# Redesigning a three-edge contact: a minibinder against a RelE/ParE family toxin

## The target and its site

The target is a type II toxin-antitoxin system toxin of the RelE/ParE family, from *Flavobacterium*; the sequence may be one domain of it. In such systems, the toxin is held in check by a partner antitoxin.

Target sequence: MIRKVIISSKAQNSLVEIAGYIENKFSVNARIIFMKKFRDSVLIASENPKIFPLSLNDKKLHKCVVTKQTSFLYKFNPTKLEIISIFDTRQNPNKIKKDIK

The binder is a minibinder of 85 residues.

Starting binder sequence: MSSSLSRRIRRLQREGKRYKKEKPLKNPEEAARAFAEAAKEELRSSDLSSIEKSLIKDTAWLILLKIIGDPGVAEEYGKSFEEEE

Here is the predicted structure of the unmutated complex.
Amino acid sequence: MIRKVIISSKAQNSLVEIAGYIENKFSVNARIIFMKKFRDSVLIASENPKIFPLSLNDKKLHKCVVTKQTSFLYKFNPTKLEIISIFDTRQNPNKIKKDIK
Amino acid sequence: MSSSLSRRIRRLQREGKRYKKEKPLKNPEEAARAFAEAAKEELRSSDLSSIEKSLIKDTAWLILLKIIGDPGVAEEYGKSFEEEE
Repeated sequence: MIRKVIISSKAQNSLVEIAGYIENKFSVNARIIFMKKFRDSVLIASENPKIFPLSLNDKKLHKCVVTKQTSFLYKFNPTKLEIISIFDTRQNPNKIKKDIK
Repeated sequence: MSSSLSRRIRRLQREGKRYKKEKPLKNPEEAARAFAEAAKEELRSSDLSSIEKSLIKDTAWLILLKIIGDPGVAEEYGKSFEEEE
């Protein structure tokens, strides 16, 4: 059974910012590849949410590494998976600490 | 070029938000179907390059996921966009 996926407004805004950064810095093709990796990672997490480890910074959240630079934090229960934040270490390292708290 | 494409993407995001907000459709599947038809109409434009179509499809997936909540179902609607090509 696949859990209902919920993306917070904050996580959605971050995804748009990261995708825009990738497009502007590299290319439209790089954005397309990134978005496919993100979609695939969300599907995997929704089907088997325990496959990704707990975050070192917040033991209540799991962390899925999408690329070397981009990860998302999520929590889940039997019926839903909630994506809490999405971050990219190139964009703002200090934002990662703030979002966790 | 990327500026013009960004405006088209924001338009789709506004349309997806409107379908979700304006609840004349009582269930997520009806809202998703209506949005998917709007997205297919955008993809039929002769002015779009293949790269622009790919970006619109990716943006539509995010919006569909927000409406329906099931990433597998959202991906299935996305496959229907590819079949229109």

The site combined a strand edge (I2 to I7) with two helical stretches, one from Q12 to V28 and the other from R31 to S46. Greasy side chains (V5, I7, L15, V28, I32, M35, F38) lay among charged ones (E23, R31, R39, D40).

The binder met this surface mainly through its helix 3. I51, S54 and L55 lay near the target's V28, R31 and I32; D58 and W61 faced M35, F38 and R39; L62, L65 and K66 reached L15, V5 and Q12. Beyond them, the backbone of G69 hydrogen-bonded with that of V5, P71 packed against I2, V5, V42 and L43, and E75 formed a salt bridge with R39.

Structures and binding effects alike were computed by a model, not measured at the bench. Each variant was compared with the baseline, the best design up to that point.

## L55H/L65A/P71G

This variant changed three contact residues. On helix 3, L55 had packed against the target's V28, R31 and I32, and L65 against V5; at the start of helix 4, P71 had covered I2, V5, V42 and L43.

The combination was disfavored by the calculation, and the baseline stayed as it was. No reliable placement was predicted, so new contacts cannot be described. A likely reason is the loss of nonpolar surface at all three positions, though their shares cannot be separated.

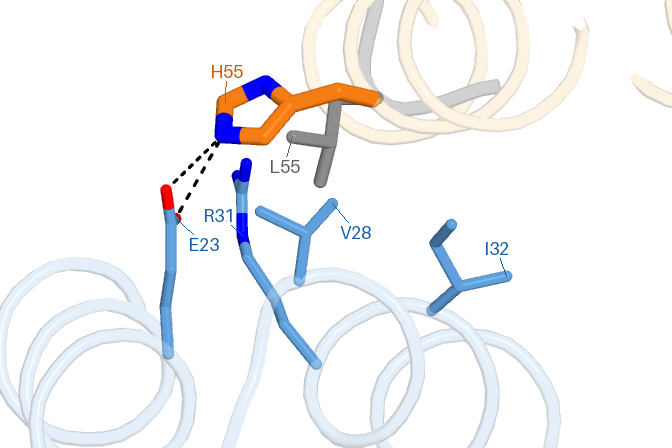
Close-up of L55H, with the old side chain in gray, the new one in orange and the target's E23, V28, R31 and I32 in blue. The close-ups each come from a single predicted structure, whose polar contacts are dashed; the text goes by what most predictions agree on, which may be fewer bonds.

## W61N

This single edit replaced the large aromatic W61 of helix 3, which had lain against the target's F38 and R39, with a small polar asparagine.

The predicted effect was negative, and W61 was kept. The model gave no dependable position for N61. Asparagine probably offers too little nonpolar surface to replace tryptophan beside F38, and here no other edit clouds the comparison.

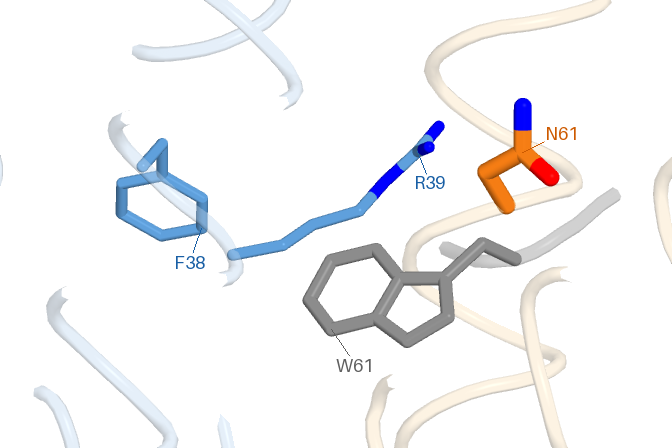
Close-up of W61N beside the target's F38 and R39.

## L55M/L62G/L65F

Three helix 3 leucines changed together. L55 had touched the target's V28, R31 and I32, L62 had packed on L15, and L65 on V5.

The calculation disfavored the variant, leaving the baseline unchanged. Its binding pose was too uncertain to interpret. Glycine has no side chain with which to cover L15, which may have contributed, but the three effects remain entangled.

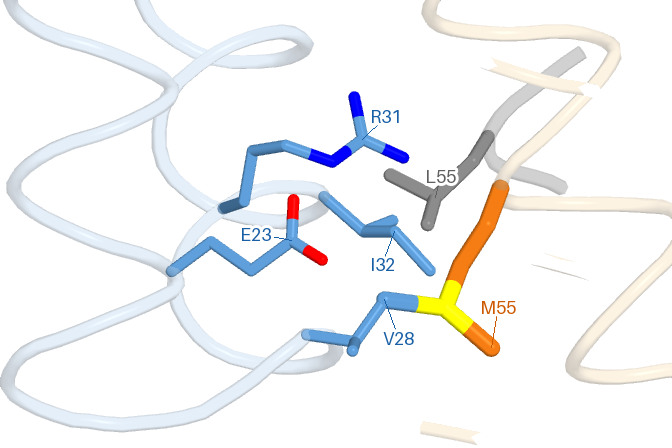
Close-up of L55M with the target's E23, V28, R31 and I32.

## D58W/T59W/W61D

Here aromatic and acidic residues were rearranged along helix 3. D58 had packed on the target's M35 and paired with R39, T59 had made no steady contact, and W61 had covered F38 and R39.

The predicted effect was negative, so none of the edits was carried forward. The new contacts could not be resolved with confidence. The variant gave up the aromatic side chain at 61, and a charged aspartate is probably a poor substitute beside F38.

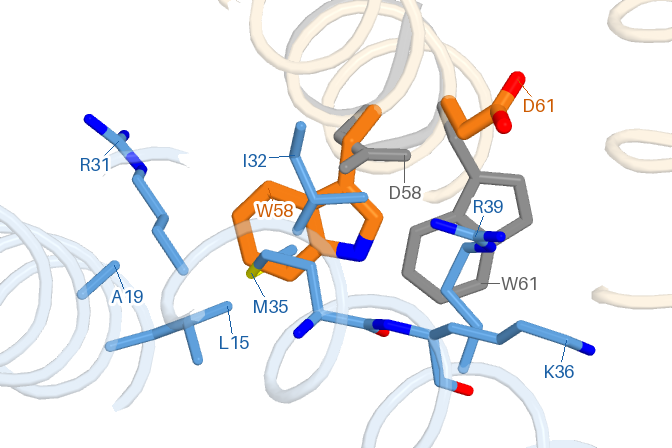
Close-up of D58W and W61D, with the variant laid onto the earlier design's pose, near the target's L15, A19, R31, I32, M35, K36 and R39.

## L55I/L65F/K66R

These helix 3 edits largely preserved character: one branched aliphatic for another, a larger nonpolar group, and one positive charge for another. L55 had packed on the target's V28, R31 and I32, L65 on V5, and K66 had packed on and hydrogen-bonded to Q12.

Even so, the variant was disfavored by the calculation, and the baseline stood. No trustworthy interface was returned. Phenylalanine's different size and shape may have suited the space near V5 poorly, but the combination does not isolate it.

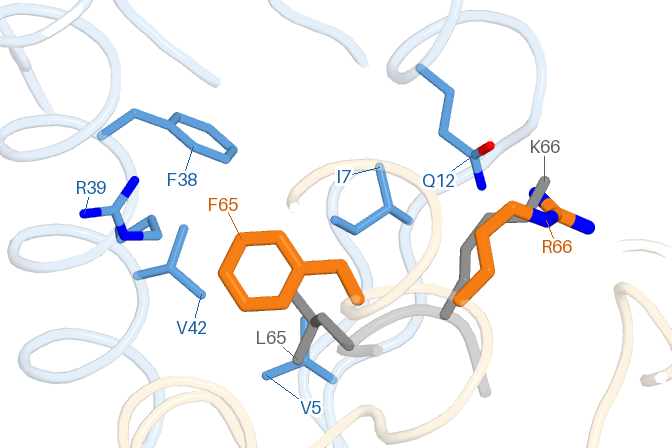
Close-up of K66R and L65F with the target's V5, I7, Q12, F38, R39 and V42.

## L5Y/L55K/D58G

L5, on helix 1, had no steady contact with the target. On helix 3, L55 had packed on V28, R31 and I32, while D58 had touched M35 and formed a salt bridge with R39.

The predicted effect was essentially neutral, and without a gain the edits were not adopted. The model left the variant's contacts unsettled. A lysine at 55 could complement the target's nearby E23, perhaps offsetting the lost aspartate, but this remains a guess.

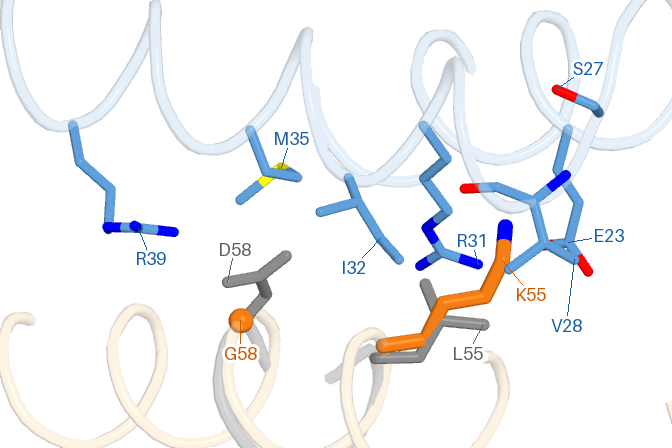
Close-up of L55K and D58G, with the variant laid onto the earlier design's pose, near the target's E23, S27, V28, R31, I32, M35 and R39.

## W61Y/L65R/G72M

On helix 3, W61 had packed on the target's F38 and R39, and L65 on V5. G72, on helix 4, had made only slight contact with L43.

This combination was disfavored, so the baseline was retained. Its modelled pose was not secure enough to show what the new side chains met. A charged arginine was probably unwelcome near the nonpolar V5, though the other two edits may also have mattered.

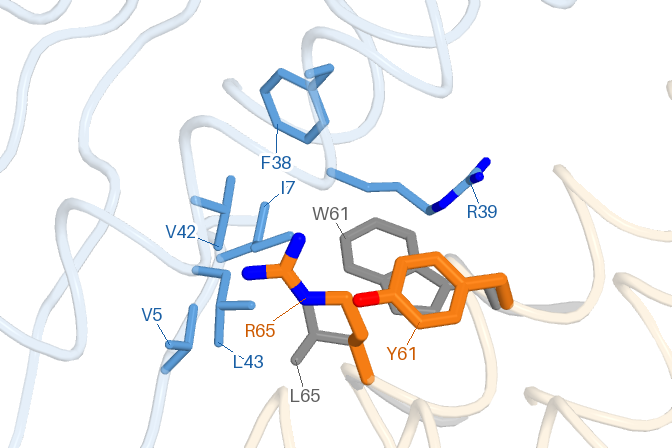
Close-up of W61Y and L65R, with the variant laid onto the earlier design's pose, near the target's V5, I7, F38, R39, V42 and L43.

## L62A

This edit shortened one helix 3 side chain. L62 had packed against the target's L15.

The predicted effect was negative, and L62 remained in the baseline. The calculation yielded no firm placement for A62. Alanine is nonpolar too, so the likely problem is size: it has less surface to set against L15.

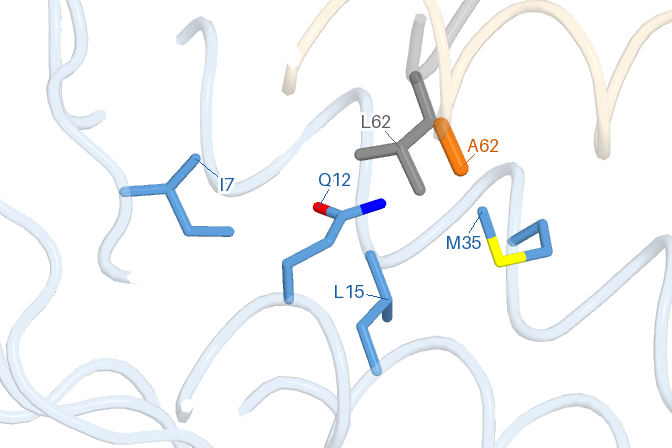
Close-up of L62A with the target's I7, Q12, L15 and M35.

## L5N/I9T/W61F

Two helix 1 residues without steady target contacts, L5 and I9, became polar. On helix 3, W61, which had packed on the target's F38 and R39, became a smaller aromatic.

The calculation disfavored this variant, and the baseline did not change. F61 could not be placed reliably. Phenylalanine keeps an aromatic ring but has less surface than tryptophan, a plausible cost; the helix 1 edits could have contributed as well.

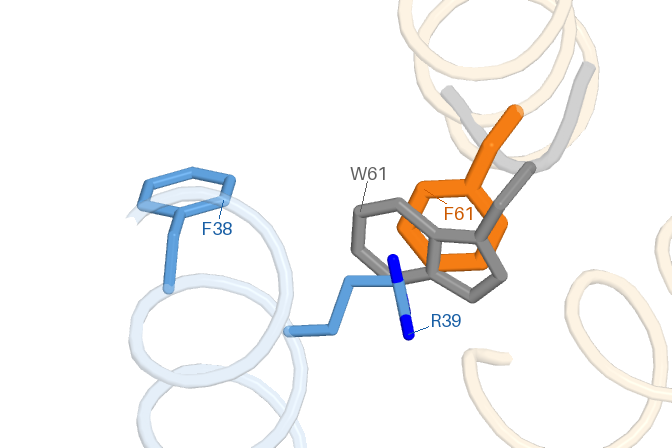
Close-up of W61F beside the target's F38 and R39.

## S54E/L65F/E75R

S54 and L65, on helix 3, had packed on the target's I32 and V5 respectively. E75, on helix 4, had formed a salt bridge with R39.

The predicted effect was negative, and all three original residues were kept. No interface could be read with confidence. A charged glutamate at 54 is a doubtful match for nonpolar I32, but the result cannot be assigned to that edit alone.

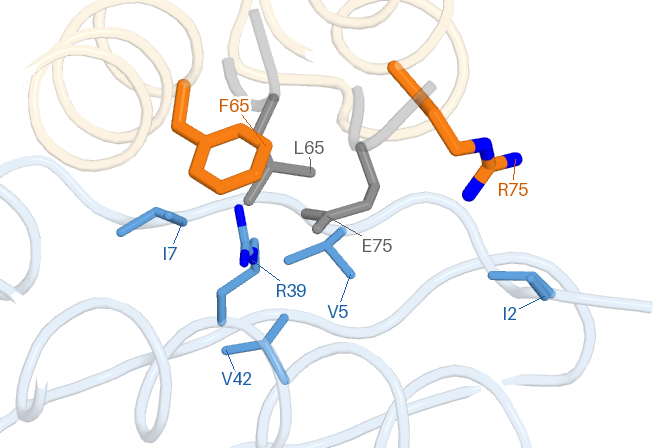
Close-up of L65F and E75R with the target's I2, V5, I7, R39 and V42.

## I9R/D58E/L62F

I9, on helix 1, had made no steady contact. On helix 3, D58 had packed on the target's M35 and paired with R39, and L62 had packed on L15.

This variant, too, was disfavored by the calculation, and the baseline carried on unaltered. Its new contacts were not confidently predicted. Glutamate keeps aspartate's charge but is longer, and phenylalanine is bulkier than leucine, so altered size is one possible cause.

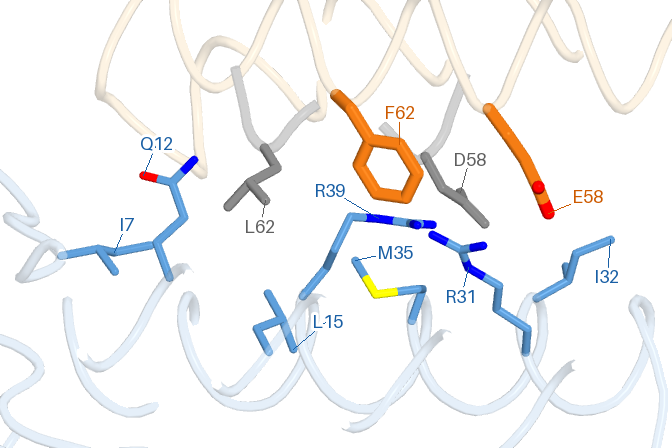
Close-up of L62F and D58E, with the variant laid onto the earlier design's pose, near the target's I7, Q12, L15, R31, I32, M35 and R39.

## S54A/L55K/E75K

Two neighbors on helix 3 and one helix 4 residue changed. S54 had packed on the target's I32, L55 on V28, R31 and I32, and E75 had paired with R39.

The predicted effect was strongly positive, and all three edits entered the baseline. A54 still packed on I32. K55 formed a salt bridge with E23 and packed on R31, while K75 touched D40 only lightly. Elsewhere, L65 gained contact with I7, but L62 lost its packing on L15. Opposite charges at K55 and E23 offer a likely reason, although the gain belongs to the set.

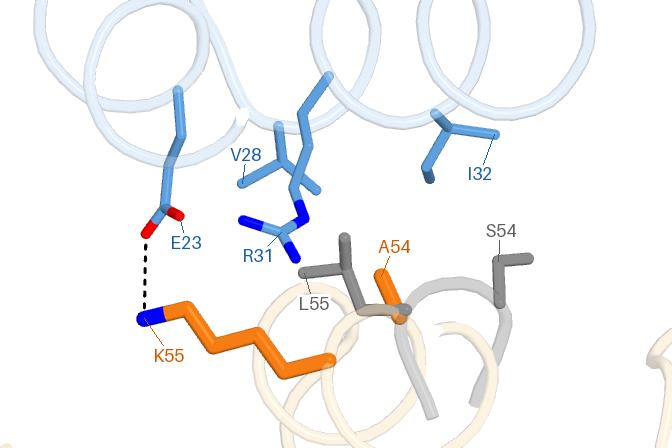
Close-up of L55K and S54A with the target's E23, V28, R31 and I32.

## I51S

This edit stood alone. In the updated baseline, I51 on helix 3 packed on the target's E23 and V28; serine is smaller and polar.

The calculation strongly favored it, and S51 joined the baseline. It formed a hydrogen bond to E23 in place of the isoleucine's packing. A small polar group probably suits the charged E23 better than a greasy one.

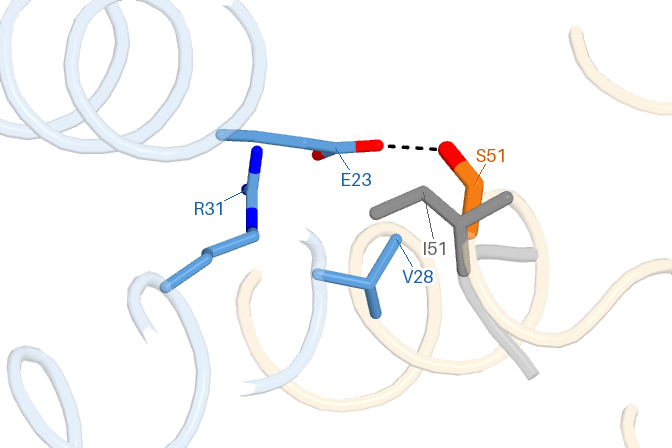
Close-up of I51S with the target's E23, V28 and R31.

## S50D/W61F/E85D

S50, on helix 3, had only brushed the target's V28. W61 now packed on I7, F38 and R39, and E85, in the terminal loop, had no steady contact.

The predicted effect was negative, and the edits were dropped. D50 still only grazed V28, and D85 remained without steady contact. F61 kept its packing on R39 but not on I7 or F38. L62 regained L15 and K75 formed a salt bridge with D40, yet these gains did not rescue the variant. The smaller ring's reduced reach is the likeliest explanation.

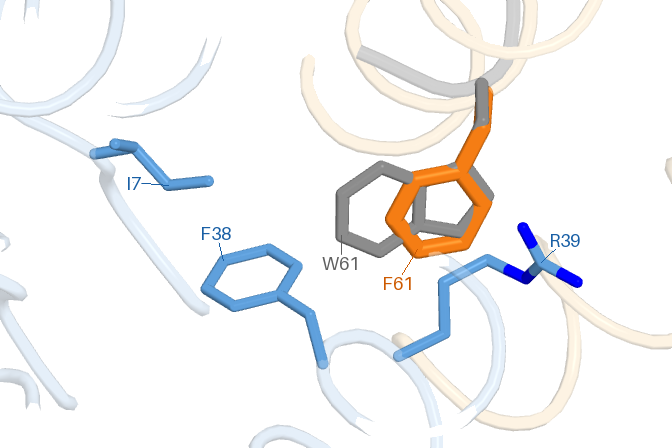
Close-up of W61F with the target's I7, F38 and R39.

## K20E/I67V/E82Y

K20 on helix 1 and I67 on helix 3 had no steady target contacts. On helix 4, E82 formed a salt bridge with the target's R39 in the current baseline.

The predicted effect was positive, and the three edits were carried forward. Y82 hydrogen-bonded to R39 and packed against it; E20 and V67 still made no steady contacts. W61 exchanged its contact with I7 for one with M35, and L62 again packed on L15. Tyrosine can offer both a polar group and an aromatic surface to arginine, which may explain part of the gain.

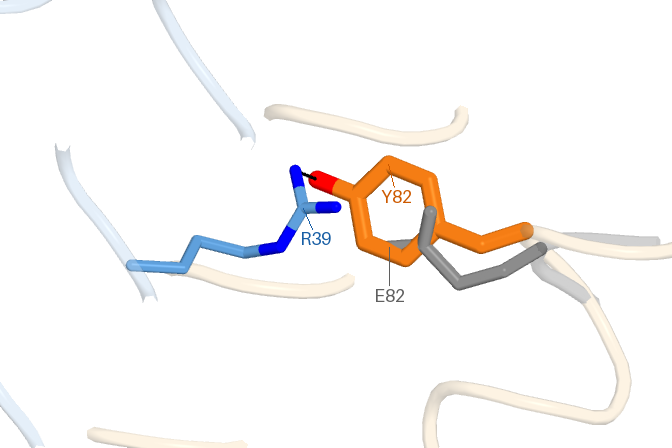
Close-up of E82Y beside the target's R39.

## L65F/G69L/Y82E

L65, on helix 3, packed on the target's V5 and I7. In the following loop, the backbone of G69 hydrogen-bonded with that of V5. Y82, on helix 4, packed on and hydrogen-bonded to R39.

This variant was strongly disfavored, so the baseline was left intact. The model no longer gave a dependable pose. Added bulk at 65 and 69 may have disturbed the fit near V5, but the return to glutamate at 82 cannot be excluded as a cause.

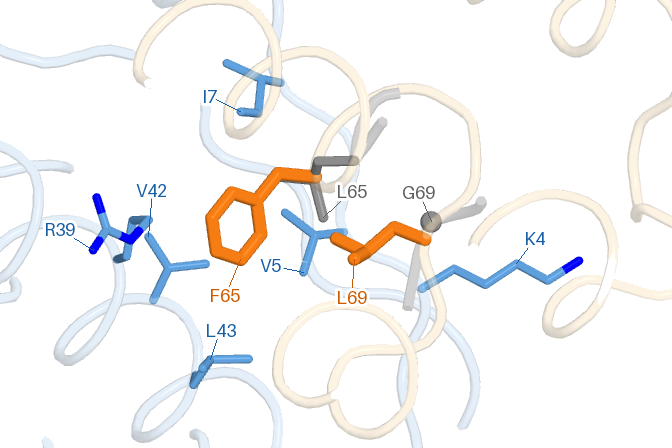
Close-up of L65F and G69L with the target's K4, V5, I7, R39, V42 and L43.

## A54S/L62F/L65M

All three edits lay on helix 3. A54 lightly touched the target's V28, R31 and I32, L62 packed on L15, and L65 on V5 and I7.

The predicted effect was strongly negative, and none was kept. S54 hydrogen-bonded to R31 and packed on I32, F62 spread over I7, Q12 and L15, and M65 held only V5. Meanwhile, K55 lost its salt bridge with E23 and W61 its contact with M35. The new side chains made contacts of their own, so the loss of the K55 charge pair is a more plausible reason.

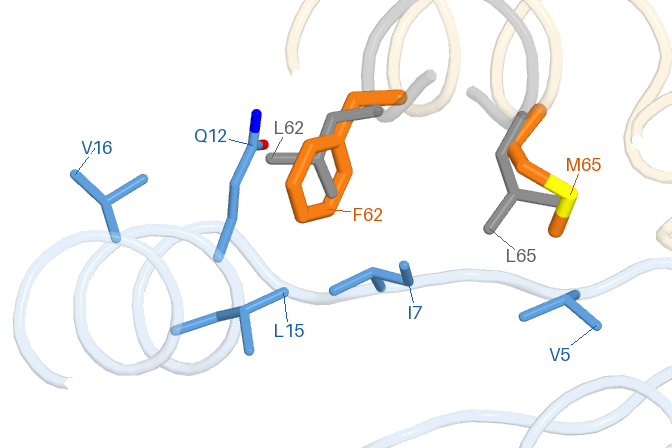
Close-up of L62F and L65M with the target's V5, I7, Q12, L15 and V16.

## S50I/D58V/Y82D

S50 barely met the target's V28. D58, also on helix 3, now paired with R31 and packed on M35, while Y82 on helix 4 packed on and hydrogen-bonded to R39.

The calculation strongly disfavored the combination, and the baseline was retained. The pose shifted: I50 and A54 packed on E23, V58 on L15, V16 and M35, and D82 paired with R31 and R39 while packing on I32. K55 exchanged its salt bridge with E23 for one with E17 and packed on V16, and S51 lost its hydrogen bond to E23. These contacts do not explain the size of the drop, since new charge pairs and packing accompanied the losses.

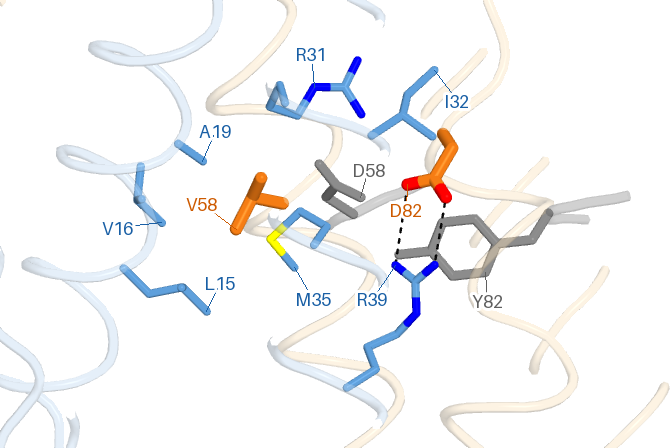
Close-up of D58V and Y82D with the target's L15, V16, A19, R31, I32, M35 and R39.

## The overall best design

The best design was the baseline reached with K20E/I67V/E82Y, which also carried I51S and S54A/L55K/E75K. It was predicted to be far better than the starting design, with a confidently modelled interface.

Best binder sequence: MSSSLSRRIRRLQREGKRYEKEKPLKNPEEAARAFAEAAKEELRSSDLSSSEKAKIKDTAWLILLKVIGDPGVAKEYGKSFYEEE

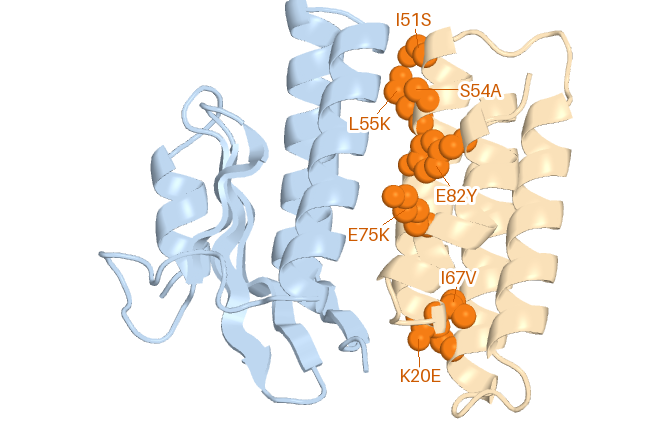
The whole final complex, with the target in pale blue, the binder in pale orange and the side chains that differ from the start as orange spheres.

## What this target wants from a binder

The predictions favor a helix with different chemistry along its length. Near the target's E23, small polar or positively charged side chains suit best. I51S, tested alone, is the clearest evidence. Lysine at 55 is supported less directly: it was neutral in one combination and strongly favored in another, whereas histidine, methionine and isoleucine appeared only in disfavored sets. Alanine at 54 came with the favored set, while glutamate and serine did not, but no test isolated it.

Further along, the interface calls for large nonpolar surface. Tryptophan at 61 is best kept: asparagine failed alone in the calculation, and aspartate, tyrosine and phenylalanine fared no better in company. Leucine at 62 should cover L15; alanine was disfavored alone, and glycine and phenylalanine in combinations. Leucine at 65, against V5 and I7, also looks preferable to alanine, phenylalanine, arginine or methionine, though each was tested with other edits.

Around R39, tyrosine at 82 is a promising choice for combined packing and hydrogen bonding. Acidic replacements there came in strongly disfavored sets, even though aspartate formed salt bridges, so a charge pair alone is no guarantee. Aspartate at 58 is a sensible default, with R31 and M35 as its partners, but its own contribution is unresolved.

Near V5, it seems prudent to keep G69, whose backbone makes the hydrogen bond, and P71, which packs on I2, V5, L43 and S46. Both were altered only alongside other contact residues. Overall, the predictions advise against trimming the W61 and L62 surface, placing greasy bulk beside E23, or judging an edit by its new contacts alone.